Contacts and predicted binding of nanobody mutants on a DUF4404 family protein

A phenylalanine sits at the centre of the site studied here, on a helix of a DUF4404 family protein from a Bacteroidota bacterium. Around this aromatic ring lie acidic residues, a few nonpolar neighbours and a short loop containing a proline. The binder is a nanobody, a single antibody domain that reaches its target mainly through three loops, CDR1, CDR2 and CDR3. No complex described below has been observed at the bench: the structures, and every statement about binding, are computed predictions. The target sequence may be one domain of a longer protein.

Target sequence: MLDKLTQLEDEVRSCNLPEFQKQELMIHIDNLRTELISSEEHSNPVKNAFNKLRLAVLEFEKDHPTLTKNVNEISTMLSNMGI

Starting nanobody: QVQLQESGGGLVQAGGSLRLSCAASGSILSDDIAGWYRQAPGKEREFVAGITDDGGAKYADSVKGRFTISRDNAKNTVYLQMNSLKPEDTAVYYCAVPIRRRGRLYSVSDDENNYWGQGTQVTVSS

The predicted pose of the binder on its target:
């Protein structure tokens, strides 16, 4: 899971997005990482953090479909963890 | 529509501090980043700091550890506390909030993807 978040973070840094939108995505990735590390028994904070990331990525779905693909993979991994 | 008004700029000596404020009219959406860009003479406008509604923050490398962004949602206001100011921080500082477009960007330009304030001048003398 954490390796996949780093992969998504690297893709966001390299993709052609306006800077403010890149920084917003980075904040959401950081928040999700923090909840995953700190919250083994608390699925709702992880779900909330992931949902913010997912919604932000949807703004760029047509221009950056690999961001959506990576977010969908994270969704599957969270589902496999019972989240 | 979002309207943004900056205040708190001025002249300060190197090593000094200033606190910028950005008052927003209209609604700041949940999960919206808001923040600050700056533009020095002869340079392009650059990102300085951004904060989301839940308080997550990011900073340009050049200001990390010296600047702190915060927001007061009840007052619909975003702040930038600037400490240990350097002459290189001299610029017009602009408050910004993204224009939201579902599924599609029309441009990768920062200028075309944000609502902007009119700016406040910060001048740091040596």
């Amino acid at each position: 899971m954490l390796d996949k978040l780093t992969q998504l973070e690297d893709e966001v840094r390299s993709c052609n997005l306006p800077e403010f939108q890149k920084q917003e995505l980075m904040i959401h990735i950081d928040n999700l990482r923090t909840e995953l590390i700190s919250s083994e028994e608390h699925s709702n904070p992880v779900k909330n953090a992931f949902n913010k990331l997912r919604l932000a990525v949807l703004e760029f779905e047509k221009d950056h479909p690999t961001l959506t693909k990576n977010v969908n993979e994270i969704s599957t991994m969270l589902s496999n963890m019972g989240i | 529509q979002v309207q943004l008004q900056e205040s708190g700029g001025g002249l300060v000596q190197a090593g000094g501090s200033l606190r910028l404020s950005c008052a927003a009219s209209g609604s700041i959406l949940s999960d919206d980043i808001a923040g600050w860009y700056r533009q020095a003479p002869g340079k392009e406008r650059e990102f300085v700091a951004g904060i989301t509604d839940d308080g997550g923050a990011k900073y340009a490398d050049s200001v990390k550890g010296r600047f702190t962004i915060s927001r007061d949602n009840a007052k619909n206001t975003v702040y930038l506390q600037m400490n240990s100011l350097k002459p290189e921080d001299t610029a017009v500082y602009y408050c910004a909030v993204p224009i939201r477009r579902r599924g599609r960007l029309y441009s990768v330009s920062d200028d075309e993807n944000n609502y902007w304030g009119q700016g406040t001048q910060v001048t740091v003398s040596s």

Residues are numbered sequentially along each chain as shown, not by an antibody scheme. The central phenylalanine is target F20. In the starting model, binder I33 (CDR1), Y37 and F47 (framework), and A96 and P98 (CDR3) all rest on it. Binder K58 (CDR2) pairs with target D30, binder D54 (CDR2) with target K52, and binder R100 (CDR3) with target E24 and E59. Each mutant below is compared with the template, the best design up to that point; the starting nanobody is the first template.

The first mutant carries four swaps, D54E in CDR2 and R100Q, L105M and N113R in CDR3. In the template, D54 hydrogen-bonds to target N31 and pairs with K52, R100 pairs with E24 and E59, L105 lies against P18 and F60 while its backbone hydrogen-bonds to D63, and N113 touches P18. The mutant's affinity for the target is estimated to be lower than that of the template, which stands. The model settles on no reliable placement, so new contacts cannot be read. One plausible factor is R100Q, which removes a positive charge facing two acidic residues, but the four swaps are not separated.

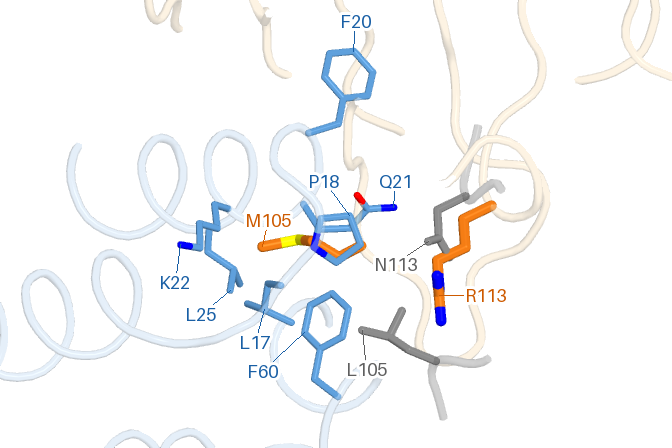
Close-up of L105M and N113R laid onto the earlier design's pose, with old side chains gray, new ones orange and target residues, including P18, F20 and F60, blue. Here and below, any dashes link polar atoms that lie close in one sampled model; the text goes by what most predictions agree on, which may be fewer bonds.

The next mutant combines G56L and K58R, both in CDR2. G56 only grazes target I27, while K58 lies along Q23, M26 and I27 and pairs with D30. Predicted binding affinity following the two swaps turns out higher, and this mutant becomes the template. L56 now covers I27 and N31; R58 keeps the charge pair with D30, still touches M26 and I27, and adds a hydrogen bond to Q23. Some contacts elsewhere thin out, including that of A96 with F20. The gain probably reflects a larger nonpolar surface beside I27 together with a retained positive charge, though the shares of the two swaps are unknown.

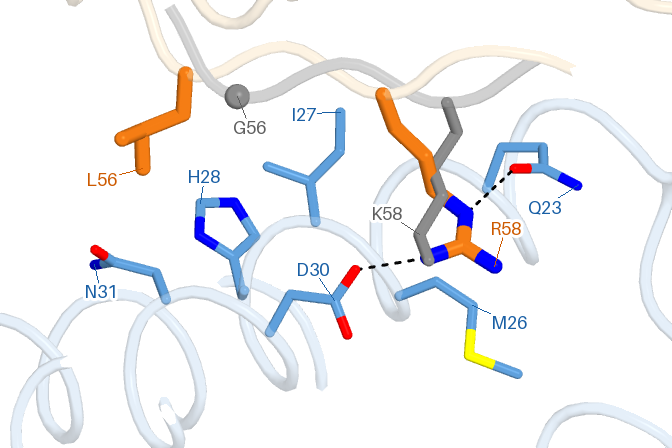
Close-up of K58R and G56L, with target residues including Q23, I27, D30 and N31.

A57W in CDR2 and N114Y in CDR3 come next. A57 barely meets target I27, and N114 rests on F20. Regarding the target, this mutant is predicted to be a much worse binder than the template, which is retained. W57 still only grazes I27. Y114 keeps its contact with F20 and hydrogen-bonds to the backbone of E19 and F20, but elsewhere L105 leaves P18 and F60, and G103 loses its backbone hydrogen bond with E59. These changes do not fully explain so large a fall; crowding by the two bulky aromatic side chains is a possibility.

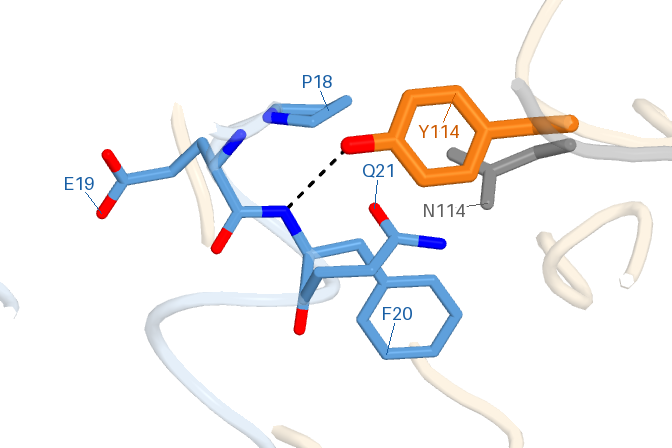
Close-up of N114Y, with target residues P18, E19, F20 and Q21.

A single swap, D110N in CDR3, follows. D110 lies against target E19 and its side chain hydrogen-bonds to the backbone of E19 and F20. Binding of this mutant to the target is expected to stay level, and the template is unchanged. N110 reproduces all of those contacts, while nearby L105 and Y106 rearrange. The likely reason is that asparagine is close in size to aspartate and still polar enough to hydrogen-bond, so the negative charge seems dispensable here.

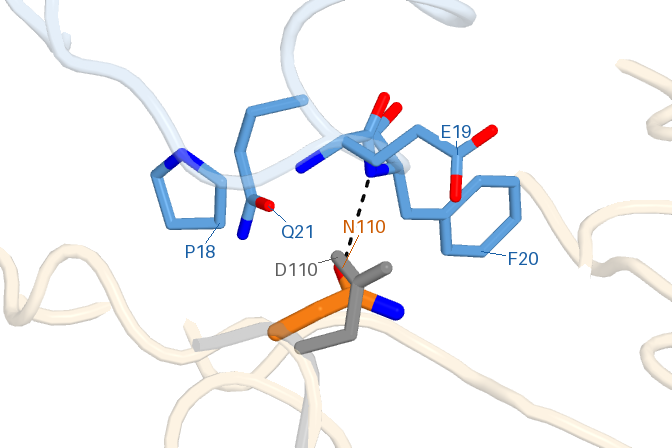
Close-up of D110N, with target residues P18, E19, F20 and Q21.

I33L in CDR1 is then paired with R58A in CDR2. I33 touches target F20 and E24; R58 hydrogen-bonds to Q23, lies along M26 and I27, and pairs with D30. Carrying both swaps, the complex appears far less stable than the template in the model, and the template stays. L33 keeps the contacts of I33, whereas A58 retains only I27. The loss of the charged side chain opposite D30 is the likelier cause, although the pair was not split.

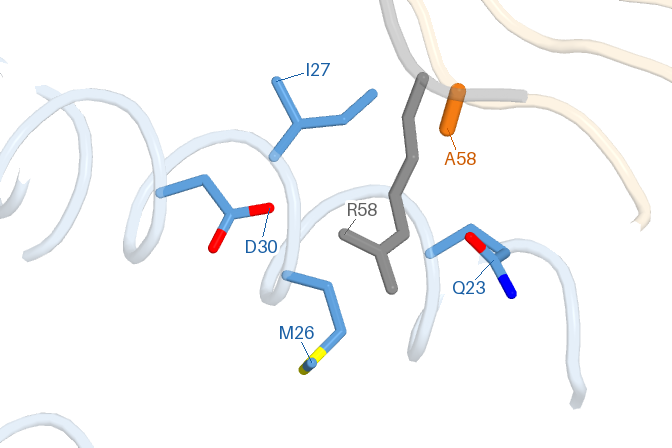
Close-up of R58A, with target residues Q23, M26, I27 and D30.

The next mutant has one swap, L105T in CDR3, where L105 rests on target L17, P18 and F60. L105T on the binder: predicted binding is flat against the template, which is kept. T105 gives up those nonpolar contacts and hydrogen-bonds to D63 instead. Y106 also picks up P18, Q21 and E59, while V108 leaves N16. A polar contact with an acidic residue may offset the lost nonpolar surface.

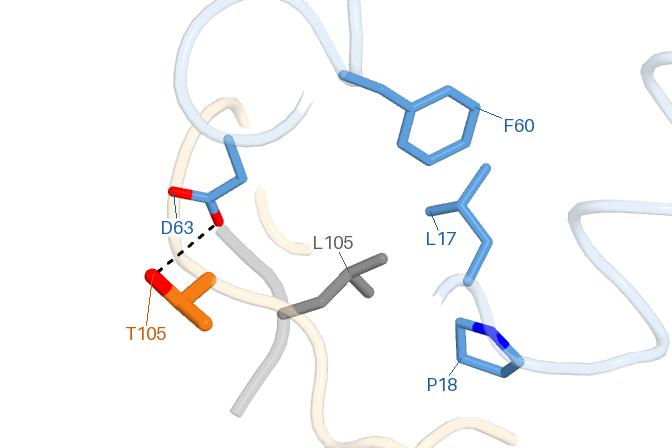
Close-up of L105T, with target residues L17, P18, F60 and D63.

A96I, also in CDR3, is tried alone. A96 makes only slight contact with target F20. The mutant's affinity for the target is estimated to be higher than that of the template, and A96I is carried forward. I96 now lies firmly against F20, N114 gains a hydrogen bond to Q21, and L105 leaves P18. The simplest inference is that a larger nonpolar side chain covers the phenylalanine better than alanine does.

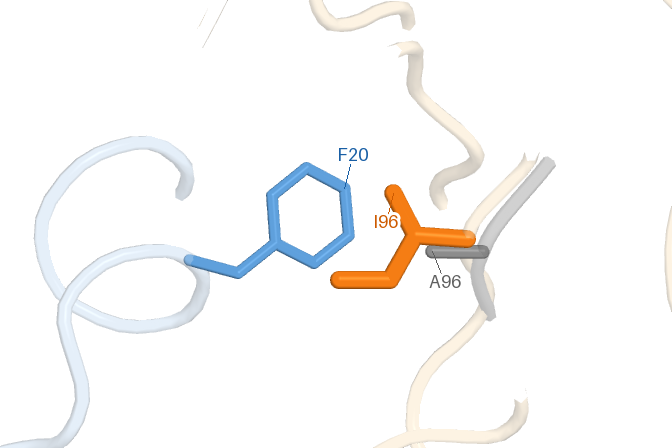
Close-up of A96I, with target residue F20.

D110F returns to position 110. In the current template, D110 touches target P18 and E19 and hydrogen-bonds to the backbone of E19. Predicted affinity following this swap turns out much lower, so the template remains. No dependable placement emerges for F110. Unlike asparagine, phenylalanine has no polar group in its side chain to replace that hydrogen bond, and it is considerably larger.

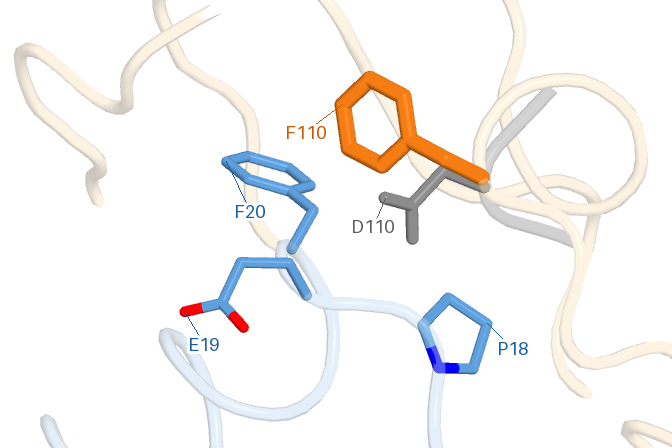
Close-up of D110F, with target residues P18, E19 and F20.

Four swaps come together next: I33F in CDR1, with I96D, V108L and S109V in CDR3. I33 contacts target F20 and E24, I96 covers F20, V108 grazes N16 and S109 grazes P18. Regarding the target, the mutant is modelled as a much worse binder than the template, which stands. The interface is not resolved with any confidence. I96D is a reasonable suspect, because it sets a negative charge where a nonpolar side chain had covered F20, but the other three swaps cannot be cleared.

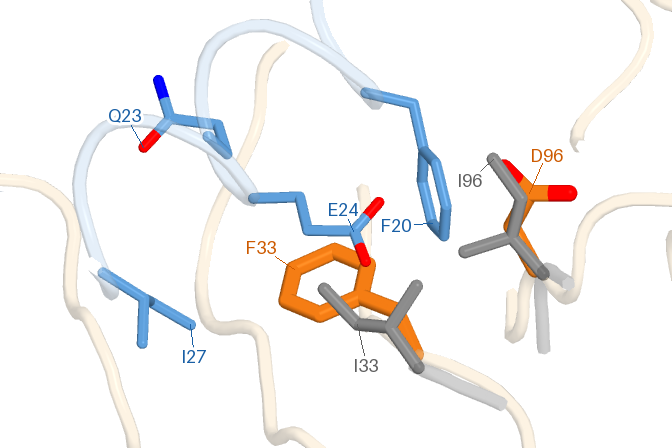
Close-up of I33F and I96D, with target residues F20, Q23, E24 and I27.

Y106R is a single CDR3 swap. Y106 lies against target Q21, E59 and F60 and hydrogen-bonds to E59. Binding of this mutant to the target is predicted to stay level, and the template does not change. R106 makes no lasting contact with the target. The contacts alone do not show why losing the tyrosine costs so little.

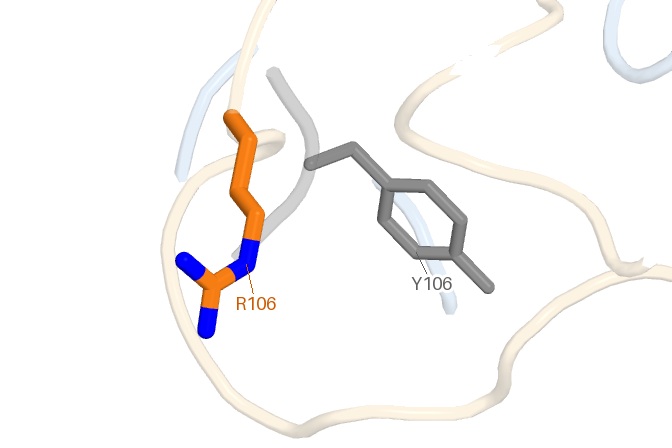
Close-up of Y106R, with the old binder laid onto the new pose and no target residue near enough to be drawn.

L105T is tested again, now beside I96. In this template L105 touches target K62 rather than the loop. Carrying L105T, the complex appears about as stable as the template in the computation, and the template is kept. T105 rests on D63. The agreement with the earlier test suggests that this position accepts either a nonpolar or a small polar side chain.

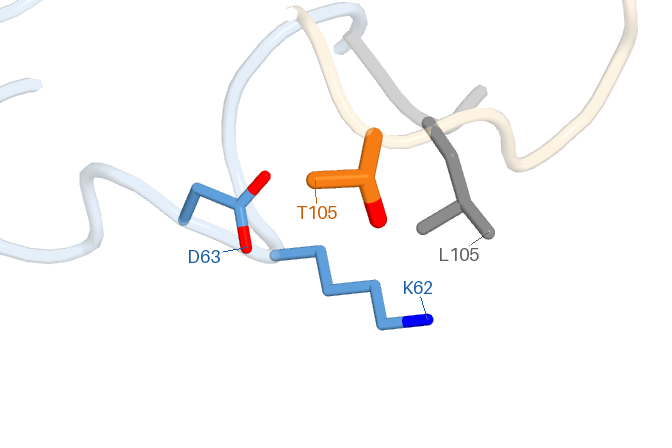
Close-up of L105T, with target residues K62 and D63.

R100Y and V108F, both in CDR3, form the next pair. R100 pairs with target E24, and V108 barely reaches N16. R100Y with V108F on the binder: predicted binding is far down against the template, which stays. The nanobody adopts a different pose, with Y100 against K47 and F108 against L58, both outside the original site. Losing the positive charge opposite E24 may contribute, though V108F could matter as well.

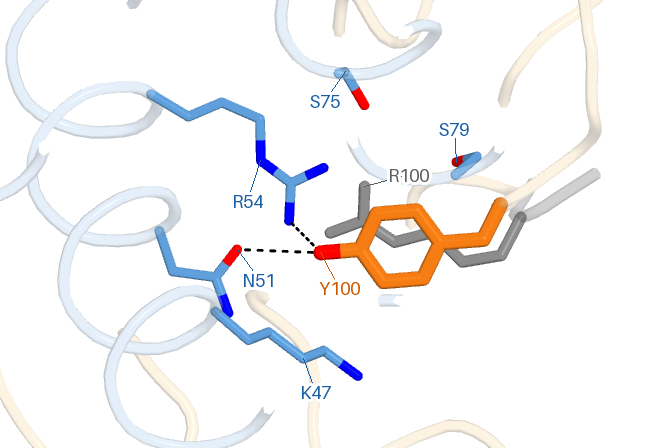
Close-up of R100Y, with the old binder laid onto the new pose and target residues including K47, N51 and R54.

Another fourfold mutant joins I33L in CDR1, A57L in CDR2, and R100W and Y106R in CDR3. I33 touches target F20 and E24, A57 skims I27, R100 pairs with E24, and Y106 contacts Q21, E59 and F60. The mutant's affinity for the target is estimated to be far lower than that of the template, which is retained. The new contacts cannot be assigned reliably. Y106R is roughly neutral alone, so suspicion falls more on the other swaps, among them R100W, which again removes the charge facing E24.

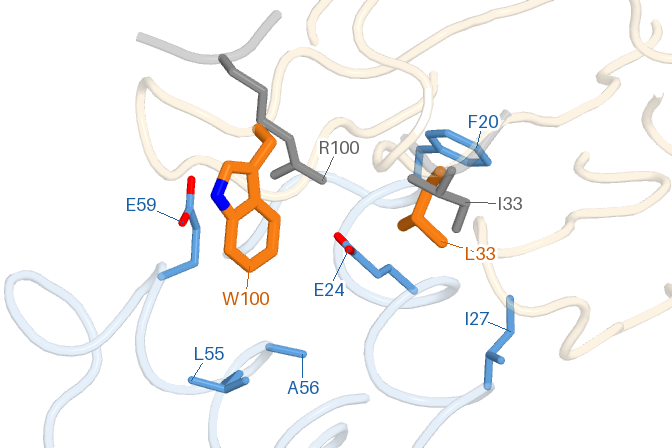
Close-up of R100W and I33L laid onto the earlier design's pose, with target residues including F20, E24, I27 and E59.

I96V changes one CDR3 side chain, the isoleucine resting on target F20. Predicted affinity following this swap turns out essentially unchanged, and the template stands. V96 still covers F20, Y37 gains a hydrogen bond to E19, and the backbone of Y106 gains one to D63. Valine is only slightly smaller than isoleucine and equally nonpolar, which probably explains the tolerance.

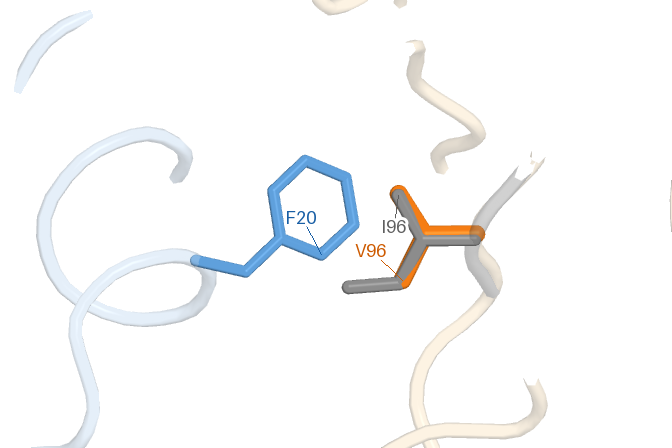
Close-up of I96V, with target residue F20.

L105T, V108T, D110N and D111E, all in CDR3, are next combined. L105 touches target K62, V108 grazes N16, D110 contacts P18 and E19 and hydrogen-bonds to the backbone of E19, and D111 has no lasting contact. Regarding the target, this mutant is predicted to be a better binder than the template, and all four swaps are carried forward. T105 touches and hydrogen-bonds to D63, T108 now rests on N16, and N110 hydrogen-bonds to the backbone of both E19 and F20; E111 remains free of contact. Better polar matching along this edge is a fair inference. L105T and D110N are each about neutral alone, while V108T and D111E are not isolated, so the gain belongs to the set.

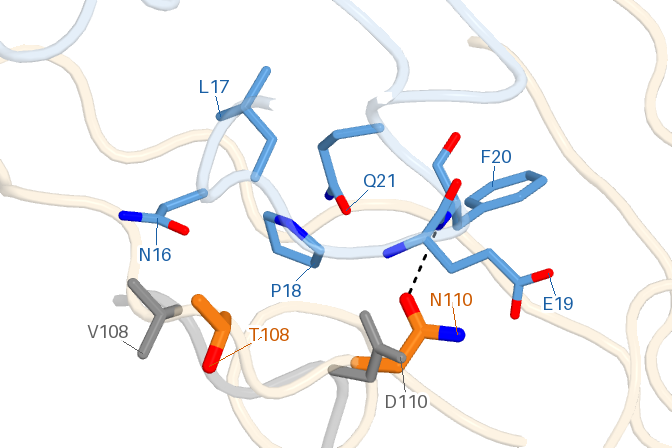
Close-up of D110N and V108T, with target residues including N16, P18, E19 and F20.

T52V in CDR2 accompanies I96L in CDR3. T52 rests on target I27, and I96 on F20. Binding of this mutant to the target is predicted to drop sharply, and the template remains. The pose is different: V52 lies against N51 and L55, and L96 has no steady contact. Leucine is as nonpolar as isoleucine, so polarity cannot explain the loss at position 96; why the pose moves remains unclear.

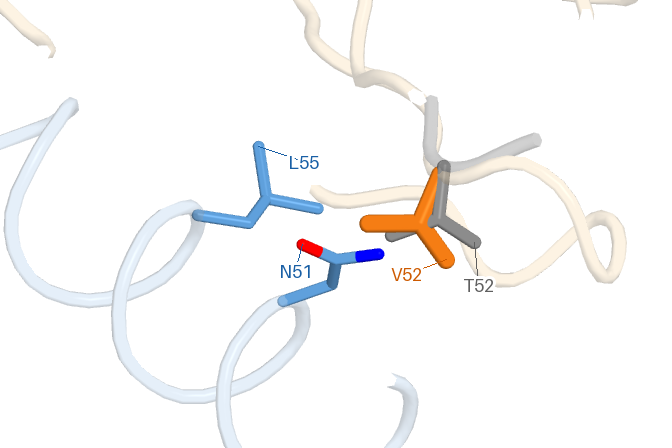
Close-up of T52V, with the old binder laid onto the new pose and target residues N51 and L55.

The next mutant contains L56R in CDR2, with P98R, G103A and N110D in CDR3. L56 covers target I27 and N31, P98 rests on F20, G103 skims K62, and N110 hydrogen-bonds to the backbone of E19 and F20. Carrying these swaps, the complex appears far less stable than the template in the model, so the template stays. R98 does gain charge pairs with E24 and E59 and touches F20 and Q21. However, the pose shifts, R56 keeps only N31, D110 merely grazes Q21, and T105 loses D63. The new charge pairs apparently do not make up for the contacts lost, and no single swap can be blamed.

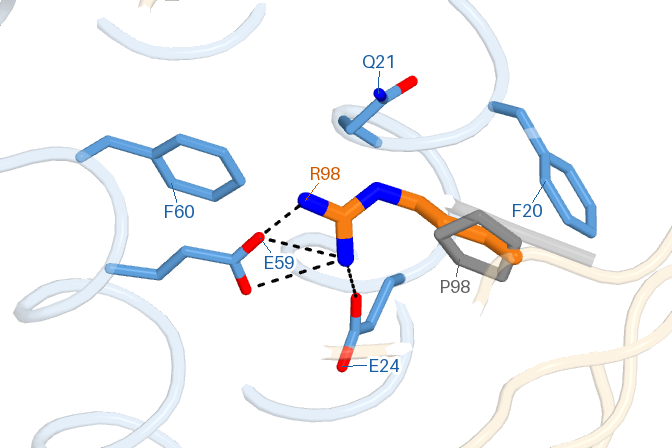
Close-up of P98R, with target residues including F20, Q21, E24 and E59.

I96Y and S107W, both in CDR3, are made together. I96 covers target F20, and S107 lightly touches N16 and P18. I96Y with S107W on the binder: predicted binding is far down against the template, which is kept. No trustworthy arrangement of the new side chains results. Two much larger aromatic groups may be too bulky for this part of the interface, but their effects are not separated.

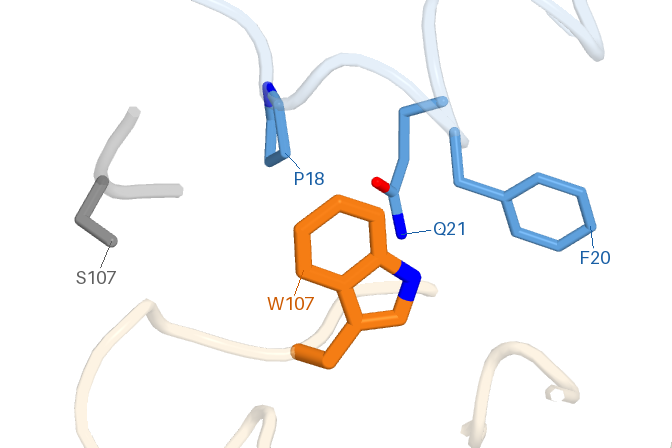
Close-up of S107W laid onto the earlier design's pose, with target residues P18, F20 and Q21.

G35V in CDR1 is joined by T105K in CDR3. G35 barely meets target F20, while T105 touches and hydrogen-bonds to D63. The mutant's affinity for the target is estimated to be far lower than that of the template, which again stands. In the altered pose V35 only brushes L55 and L58, and K105 finds no lasting partner, even though lysine's charge is opposite to that of D63. Added bulk at G35 may disturb the fit, but the pair leaves this open.

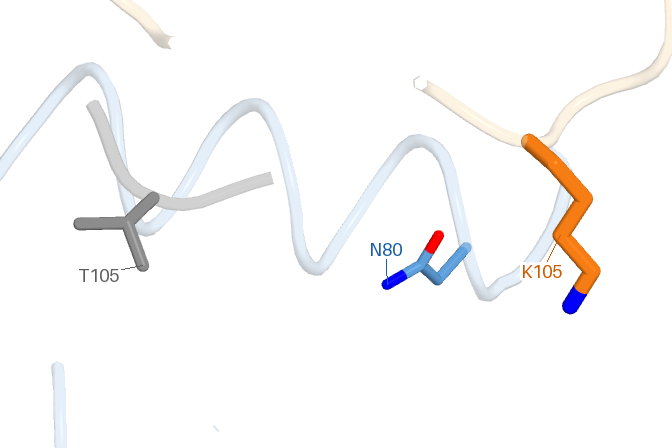
Close-up of T105K, with the old binder laid onto the new pose and target residue N80.

The best design is therefore the template that holds G56L, K58R, A96I, L105T, V108T, D110N and D111E. It is predicted to bind far better than the starting nanobody, and its modelled interface is confident.

Final nanobody: QVQLQESGGGLVQAGGSLRLSCAASGSILSDDIAGWYRQAPGKEREFVAGITDDGLARYADSVKGRFTISRDNAKNTVYLQMNSLKPEDTAVYYCIVPIRRRGRTYSTSNEENNYWGQGTQVTVSS

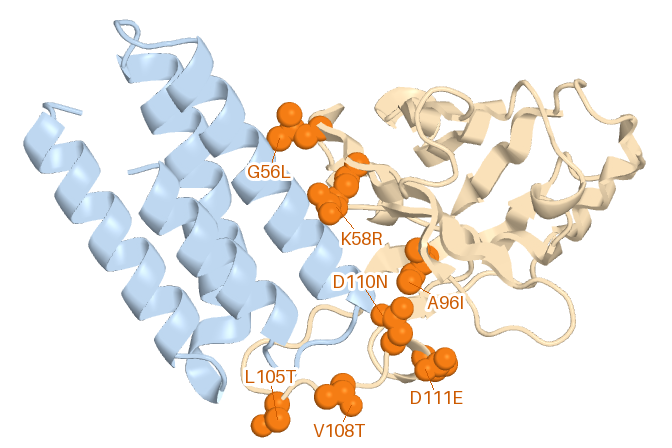
The whole final complex, with the target pale blue, the binder pale orange and the side chains that differ from the start shown as orange spheres.

What this target wants, as far as the predictions favor anything, is a nonpolar centre over F20 with matched polar groups around it. At binder position 96, isoleucine or valine suits F20; alanine is weaker, and aspartate, leucine and tyrosine appear only in losing combinations. I33, Y37, F47 and P98 also cover F20. Replacements of I33 and P98 occur only in losing mutants, never alone, and Y37 and F47 are untested.

In CDR2, the predictions favor leucine at 56 beside I27, and a long, positively charged side chain at 58 opposite D30, with arginine present in the improved pair. In CDR3, R100 is best kept opposite E24, since every mutant that replaces it loses, though always with other swaps present. Position 110 needs a small polar side chain, aspartate or asparagine, able to reach the backbone of E19 and F20; phenylalanine alone is strongly disfavored. Positions 105 and 106 are more forgiving: leucine or threonine serves at 105, and tyrosine or arginine at 106.

The predictions advise against a negative charge over F20, loss of the positive charges facing D30 and E24, and large aromatic additions at 57, 107 or 108, with the caution that these last were never tested singly. One feature remains unexplored: binder D32 sits close to target E24, a pairing of like charges that no mutant here alters.